# Editing a nanobody against a DUF86 domain-containing protein

The target was a DUF86 domain-containing protein from Bacteroidota, and the sequence used may represent a single domain of it.

Target sequence: MADDIKKFLQDILTCVVSIDIHLQNKRDYNLYTSNITIQRTVERELEIIGEAMNRVLLLKPDIEISFARIIVDLRNKVIHAYDAVNNDSIWKIIIKDIPILKAEVEALLKK

Starting nanobody (VHH): DVQLVESGGGLVQPGGSLRLSCAASESIAGWLVLAWYRQGPGEQRELVAVIFINGKTLYADSVKGRFTISRDNAKNMVYLLMSNLRPEDTAVYYCNRHNKTPWGQGTQVTVSS

Structure prediction before any mutation:
């Protein structure tokens, strides 16, 4: 695996774990929606994930990461989000997609 | 099965220090993520400190500036140096590869006068 791709995958893993630490390792919707600092931090981490994934796709377009294009498009949506109406969509990504992404990134980094 | 064994807990006064250790049953050199968690009475397990394979660290706000995670790949050890301990740091402390089963038995830290 090229060093640049490995670096971007490591950045993604860092951000995924950072989301968990800021969520206090809880799957608590009310904690997330009641705390603007957590929301902004999670949004920033998702933005970094999307940017890093875009860099990976430019270097290796056939990389085996589920929803890779959707993750990149998420970055664009987070950049333009400025109100609480997006919280439900972001929460679904945190609960459903981020665990899958973590597992896929870990598998790629172990090869 | 990979086993992680926590140790170094004990009773300490507020403001005191402890160093927790975590021994792995196999080499940790290739392990991407190592973390310390804690669980207080009736609470869920909280992630408090993380160290990545590239040496980067992350900390929960509640412990930032007081706790230091480190790893020694040659000894297959992970450490948590805790300083300026407070009663709210009282918990069972666990190390893990980031929410991966099985969990160890943990080590009890009690901060009380």
């Amino acid at each position: 695996m090229a060093d640049d791709i490995k670096k971007f995958l490591q950045d993604i893993l860092t951000c995924v774990v950072s989301i968990d630490i800021h969520l206090q390792n809880k799957r608590d919707y009310n904690l997330y929606t009641s705390n603007i600092t957590i929301q902004r931090t999670v949004e920033r981490e998702l933005e970094i994930i999307g940017e890093a994934m875009n860099r990976v796709l430019l270097l290796k377009p056939d990389i085996e990461i589920s929803f890779a294009r959707i993750i990149v498009d998420l970055r664009n949506k987070v950049i333009h989000a400025y109100d609480a109406v997006n919280n439900d969509s972001i929460w679904k990504i945190i609960i459903k997609d981020i665990p899958i992404l973590k597992a896929e990134v870990e598998a790629l980094l172990k090869k | 099965d990979v086993q992680l064994v926590e140790s170094g807990g004990g009773l300490v006064q507020p403001g005191g220090s402890l160093r927790l250790s975590c021994a792995a049953s196999e080499s940790i050199a290739g392990w991407l993520v190592l973390a310390w968690y804690r669980q207080g009475p009736g609470e869920q397990r909280e992630l408090v400190a993380v160290i990545f394979i590239n040496g980067k660290t992350l900390y929960a706000d509640s412990v930032k500036g007081r706790f230091t995670i480190s790893r020694d790949n040659a000894k297959n050890m992970v450490y948590l140096l805790m300083s300026n301990l407070r009663p709210e740091d009282t918990a069972v402390y666990y190390c893990n590869r980031h929410n991966k089963t099985p969990w160890g038995q943990g080590t009890q830290v009690t901060v009380s006068s």

Residues are numbered sequentially along each chain, without an antibody numbering scheme. Every structure and binding outcome described here was predicted by computer, and none was measured.

The site was mostly helical. One stretch of the target supplied Gln10, Leu13, Thr14, Val17, Ser18, Asp20 and Ile21, followed by Asn25 and Lys26 in a loop. A helical stretch near the C-terminus added Lys102, Glu106, Leu109 and Lys110. The site thus combined nonpolar side chains with polar and charged ones. The starting nanobody met it with all three CDR loops and the framework residues Arg45 and Leu47.

## Trial 1: L58I and N99S

The starting design served as the best design so far. Its Leu58, in CDR2, rested against the target's Ser18 and Ile21, while Asn99, in CDR3, formed a hydrogen bond with the target's Asn25.

Together, the edits were computed to be strongly unfavorable, and neither was kept. The variant could not be placed reliably on the target, so there were no new contacts to read. Isoleucine branches closer to the backbone than leucine, and serine has a shorter reach than asparagine. Either difference might have disturbed the fit.

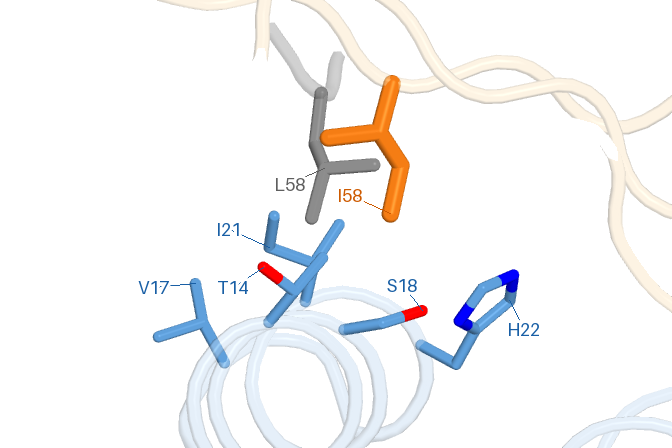
The L58I edit, with the old side chain in gray, the new one in orange and the target's Thr14, Val17, Ser18, Ile21 and His22 in blue. Here and below, any dashes link polar atoms that lie close in one sampled model; some don't hold up in repeat predictions, and the text doesn't count them.

## Trial 2: K56N

This edit shortened the nanobody's Lys56, a CDR2 residue that lay against the target's Thr14.

It was expected to hurt binding badly and was dropped. No dependable binding arrangement emerged. Lysine has a long hydrocarbon stem that can cover a neighbor such as threonine, and asparagine may have been too short and polar to do so. Removing the positive charge could also have mattered.

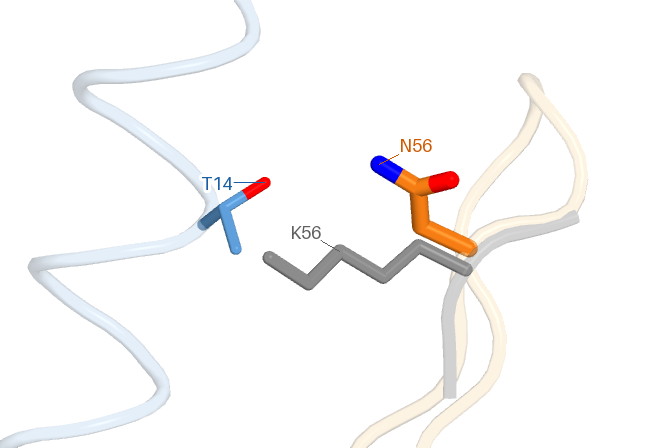
The K56N edit beside the target's Thr14.

## Trial 3: L32G

In CDR1, Leu32 touched the target's Leu13 as well as Glu106, Leu109 and Lys110, spanning both helical stretches. The edit removed its side chain.

The computed effect was highly unfavorable, and Leu32 stayed. The prediction gave no trustworthy placement for the variant. Leucine probably fitted closely among the target's leucines and the hydrocarbon parts of its charged residues. Glycine would leave that space empty and could also loosen the loop.

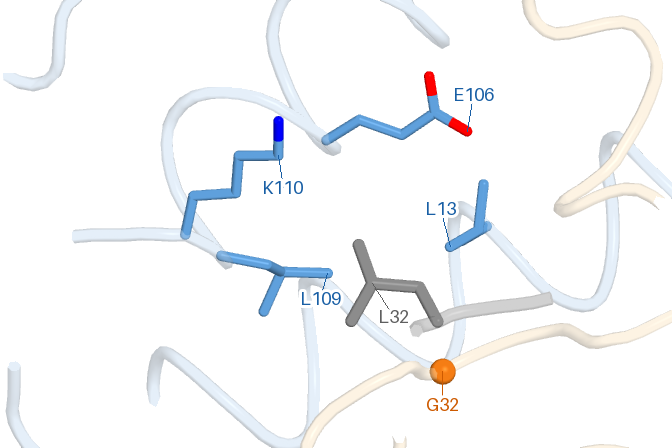
The L32G edit with the target's Leu13, Glu106, Leu109 and Lys110.

## Trial 4: F52L and K100E

The nanobody's Phe52, in CDR2, covered the target's Leu13, Thr14 and Val17. Lys100, in CDR3, formed a salt bridge with the target's Glu106 but also sat near the similarly charged Lys110.

This pair was expected to hurt and was not carried forward. Leu52 reached only Thr14, and Glu100 made no lasting contact with the target. Losing the ring's nonpolar coverage was a plausible cause, but the salt bridge vanished at the same time, so the trial could not apportion the cost.

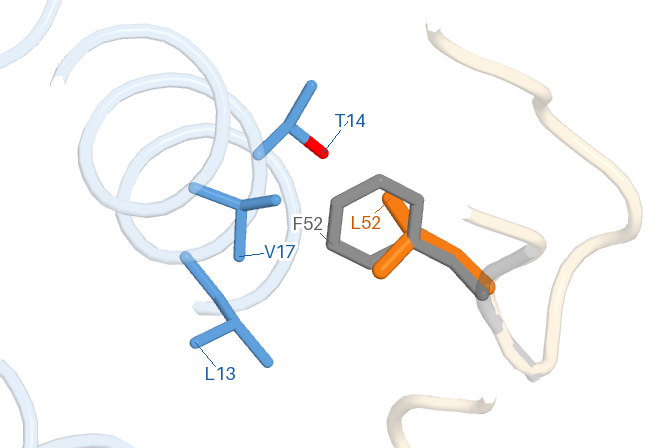
The F52L edit with the target's Leu13, Thr14 and Val17.

## Trial 5: Y59W and K100E

Here the charge reversal at Lys100, between the target's Glu106 and Lys110, was paired with a larger ring at position 59. The nanobody's Tyr59, in CDR2, only grazed the target's Ile21.

The combination was computed to be favorable and became the best design so far. Trp59 still only brushed Ile21, and Glu100 held no consistent contact. Elsewhere, the nanobody's Leu58 gained contact with the target's Thr14, while its His98 lost a hydrogen bond to the target's Lys102.

The contacts did not clearly explain the gain, and neither edit could claim it alone. Relief of repulsion from Lys110 or a small adjustment of CDR2 might have contributed. The salt bridge was evidently dispensable in this setting, which made F52L the likelier problem in trial 4.

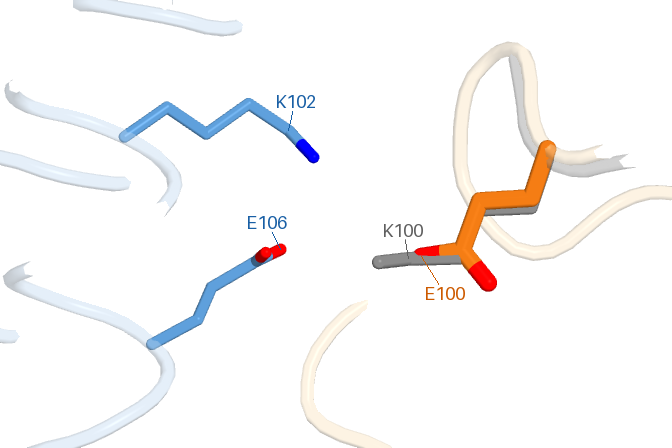
The K100E edit with the target's Lys102 and Glu106.

## Trial 6: V50A and E100A

Both edits introduced alanine into the design carrying Trp59 and Glu100. Its Val50, in CDR2, sat against the target's Val17, while Glu100 had no regular partner.

These edits were expected to hurt considerably, and both were discarded. Ala50 scarcely reached Val17, Ala100 remained unengaged, and the nanobody's Val33 lost the target's Leu13. His98 regained its hydrogen bond to the target's Lys102, but the nanobody's Arg97 came near the positive Lys110. A gap over Val17 was a reasonable explanation, although removing the negative charge at position 100 may have added to the loss.

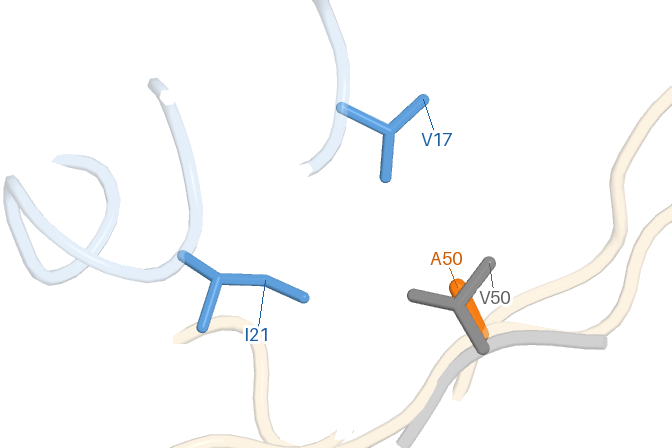
The V50A edit with the target's Val17 and Ile21.

## Trial 7: V33I

In the best design so far, Val33 of CDR1 contacted the target's Leu13 and Val17. Isoleucine added one carbon while preserving the branch next to the backbone.

The edit was expected to help, and it joined Trp59 and Glu100 in the best design so far. Ile33 touched Leu13 but no longer Val17, and the nanobody's His98 recovered its hydrogen bond to the target's Lys102. The larger side chain may have seated the neighboring loops better. The benefit was predicted even though the edited residue gained no new partner.

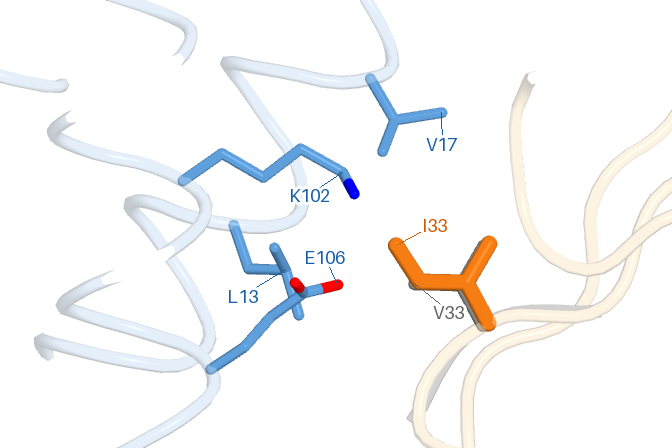
The V33I edit with the target's Leu13, Val17, Lys102 and Glu106.

## Trial 8: L32M and L58S

This trial replaced a leucine in each of two nanobody loops. Leu32 touched the target's Leu13, Glu106, Leu109 and Lys110, and Leu58 by now lay along Thr14, Val17, Ser18 and Ile21.

The result was computed to be very unfavorable, so both leucines remained. The variant's position on the target was too uncertain to interpret. Methionine is nonpolar but unbranched and more flexible than leucine, whereas serine is small and polar. Serine seemed the more drastic change, but the pairing left methionine's own effect unknown.

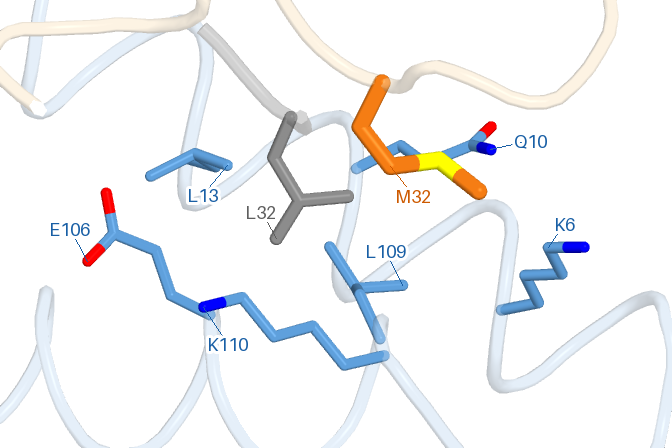
The L32M edit with the target's Lys6, Gln10, Leu13, Glu106, Leu109 and Lys110.

## Trial 9: N54Y

The nanobody's Asn54, in CDR2, leaned against the target's Gln10. The edit exchanged its short amide side chain for an aromatic ring bearing a hydroxyl group.

This change was computed to be favorable and was added to the best design so far. Tyr54 kept the contact with Gln10 and formed hydrogen bonds to that residue's backbone and to the target's Thr14. Tyrosine probably suited this polar part of the helix because it offered both a broad surface and hydrogen bonding at a longer reach. The gain came despite the nanobody's Arg97 approaching the target's Lys110.

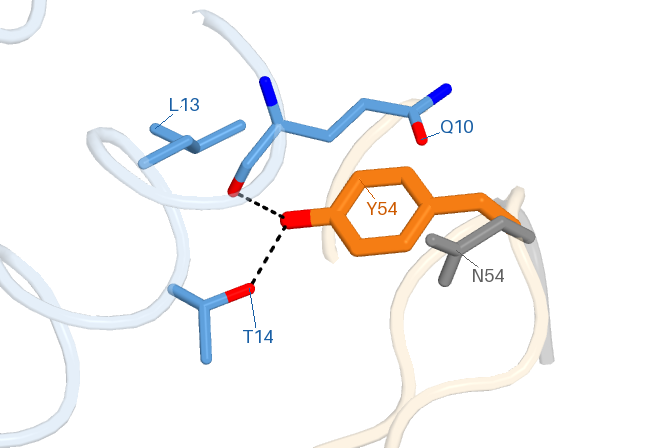
The N54Y edit with the target's Gln10, Leu13 and Thr14.

## Trial 10: F52I

With Tyr54 in place, the nanobody's Phe52 was changed on its own. Its ring still spanned the target's Leu13, Thr14 and Val17.

Isoleucine was expected to hurt substantially and was rejected. Like leucine in trial 4, it retained only Thr14. Other nanobody residues also lost contacts with the target: Leu32 with Leu13, Leu58 with Ser18, and His98 its hydrogen bond with Lys102. Nonpolar character alone seemed insufficient here. The broad, flat ring probably both covered the helix and supported the surrounding interface.

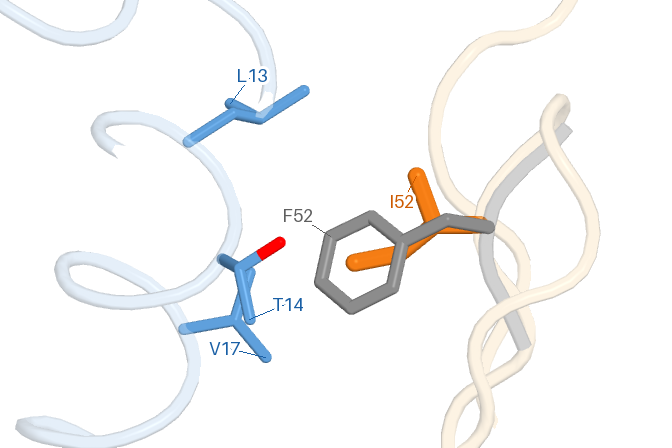
The F52I edit with the target's Leu13, Thr14 and Val17.

## Trial 11: L32T and L58D

Threonine replaced the nanobody leucine that bridged the target's Leu13 and the Glu106, Leu109 and Lys110 group. Aspartate replaced the leucine lying along the target's Thr14, Val17, Ser18 and Ile21.

The pair was computed to be strongly unfavorable and was set aside. No credible complex was predicted. Threonine offers less nonpolar surface than leucine, and burying aspartate's charge against valine and isoleucine would be costly. Either could have accounted for the result.

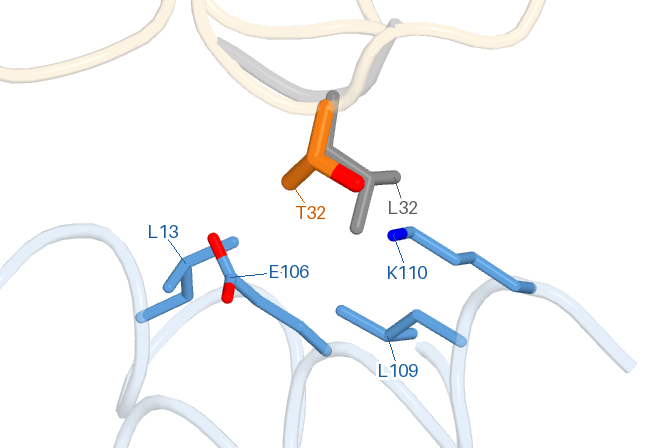
The L32T edit, overlaid on the earlier design's pose, with the target's Leu13, Glu106, Leu109 and Lys110.

## Trial 12: V50I

This edit added one carbon to the nanobody's Val50, which rested on the target's Val17.

It was expected to hurt a great deal, and valine was retained. Ile50 still touched Val17, and the framework's Leu47 gained contact with the target's Asp20. Those contacts did not account for so large a loss. Taken with the alanine variant in trial 6, the result suggested a narrow size preference, with isoleucine perhaps crowding its neighbors. The same substitution had been favorable at position 33, so its value depended on the surroundings.

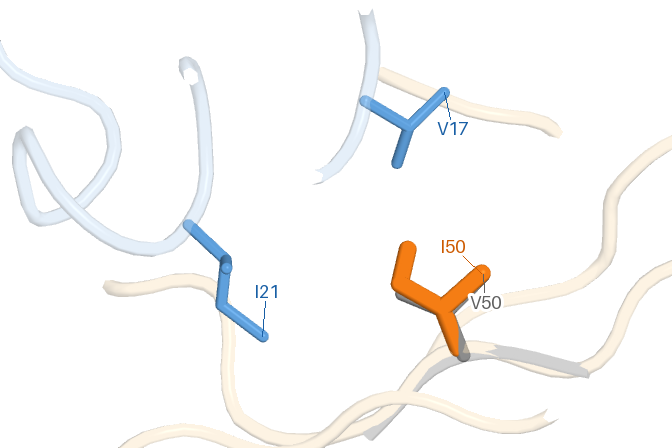
The V50I edit with the target's Val17 and Ile21.

## Trial 13: H98I

His98, in CDR3, lay against the target's Val17 and Lys102 and formed hydrogen bonds with Asp20 and Lys102. The edit made this position purely nonpolar.

The computed outcome was severely unfavorable, leaving the best design so far unchanged. Ile98 made only glancing contact with Val17 and Lys102, and its side chain could not form hydrogen bonds. The nanobody's Asn99 and the backbone of its Arg45 also lost their hydrogen bonds to the target's Asn25. Histidine, which can both donate and accept hydrogen bonds, probably anchored this side of the interface.

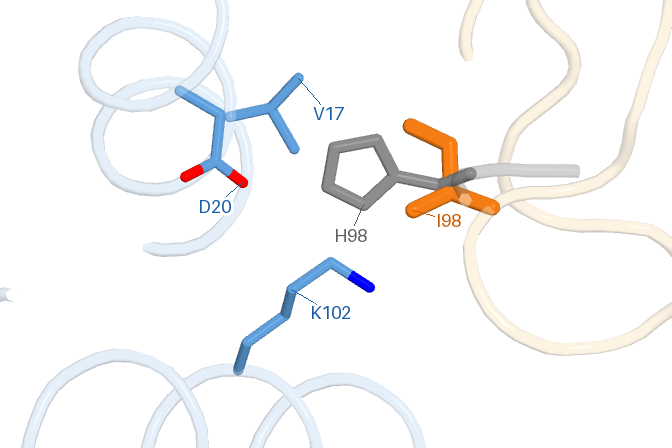
The H98I edit with the target's Val17, Asp20 and Lys102.

## Trial 14: L58R and N99S

A long, positive arginine replaced the nanobody's Leu58 over the target's Thr14, Val17, Ser18 and Ile21. Serine replaced Asn99, the hydrogen-bonding partner of the target's Asn25.

These edits were expected to hurt markedly, and neither was adopted. The nanobody shifted on the target, with Arg58 touching only Thr14 and Ser99 finding no stable partner. Its Leu32 lost Leu13, its Lys56 lost Thr14, and its Arg45 backbone lost the bond to Asn25. Arginine may have fitted poorly on the nonpolar patch, and serine may have fallen short of Asn25, but their effects could not be separated.

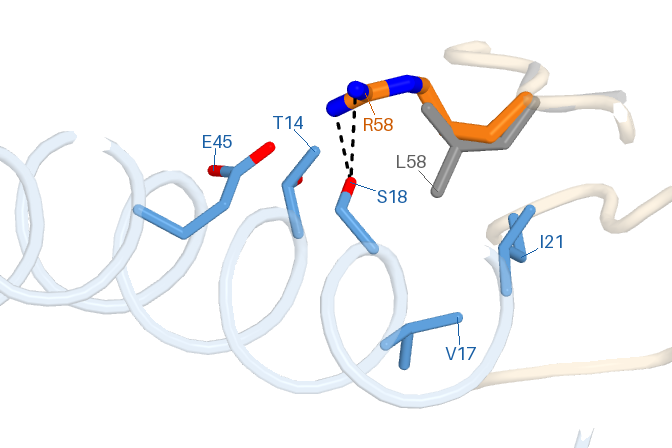
The L58R edit with the target's Thr14, Val17, Ser18, Ile21 and Glu45.

## Trial 15: L58S

This time serine was introduced alone at the nanobody's position 58, where leucine covered the target's Thr14, Val17, Ser18 and Ile21.

The edit was computed to be highly unfavorable and was not retained. The prediction failed to settle on a convincing placement, probably because serine left the nonpolar patch uncovered. L58S alone could therefore have explained trial 8, which remained weak evidence against methionine at position 32.

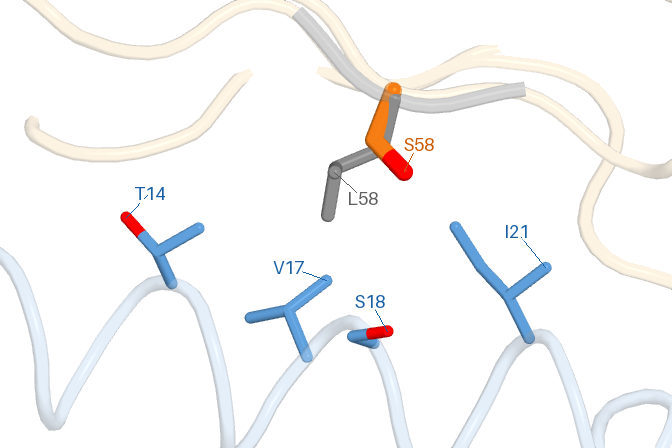
The L58S edit, overlaid on the earlier design's pose, with the target's Thr14, Val17, Ser18 and Ile21.

## Trial 16: L58Y

Tyrosine put a larger, aromatic side chain in place of the nanobody's Leu58, against the same target residues: Thr14, Val17, Ser18 and Ile21.

This edit was expected to hurt heavily, so leucine stayed. Again, no reliable complex was obtained. The rigid ring may have been too bulky for the space. Variants with isoleucine, serine, aspartate, arginine or tyrosine here had all fared much worse, suggesting a need for leucine's particular shape, although only serine and tyrosine were tested alone.

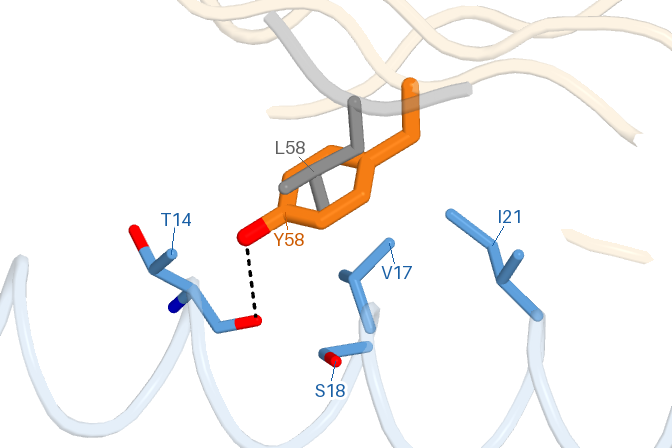
The L58Y edit with the target's Thr14, Val17, Ser18 and Ile21.

## The best design and what the target wants

The best design overall came from trial 9 and carried V33I, N54Y, Y59W and K100E. It was computed to be far more favorable than the starting nanobody, and its interface was predicted with confidence.

Final sequence: DVQLVESGGGLVQPGGSLRLSCAASESIAGWLILAWYRQGPGEQRELVAVIFIYGKTLWADSVKGRFTISRDNAKNMVYLLMSNLRPEDTAVYYCNRHNETPWGQGTQVTVSS

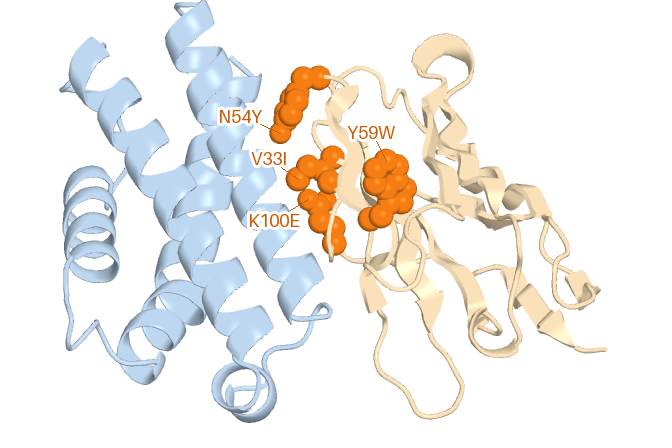
The final complex, with the target in pale blue, the nanobody in pale orange and the side chains that differ from the start as orange spheres.

The predictions favored closely fitted nonpolar side chains over the target's Leu13, Val17, Ile21 and Leu109. On the nanobody, that meant leucine at 32 and 58, isoleucine at 33, valine at 50 and a phenylalanine ring at 52, with the framework's Leu47 also resting on Ile21.

Around that core, they favored side chains that combined surface contact with polar groups: Tyr54 at the target's Gln10 and Thr14, the long Lys56 at Thr14, and His98 at Asp20 and Lys102. Asn99 and the Arg45 backbone bonded to the target's Asn25, although Asn99 was never changed alone. Trp59 and Glu100 were favorable as a pair, and a salt bridge to the target's Glu106 was not required.

The predictions argued against emptying position 32, shortening Lys56, removing the ring at 52 or giving up the hydrogen bonds at 98. They also disfavored extra bulk at 50 and small, charged or aromatic residues at 58. Within the nonpolar core, even a chemically similar replacement could carry a large predicted cost when its shape differed.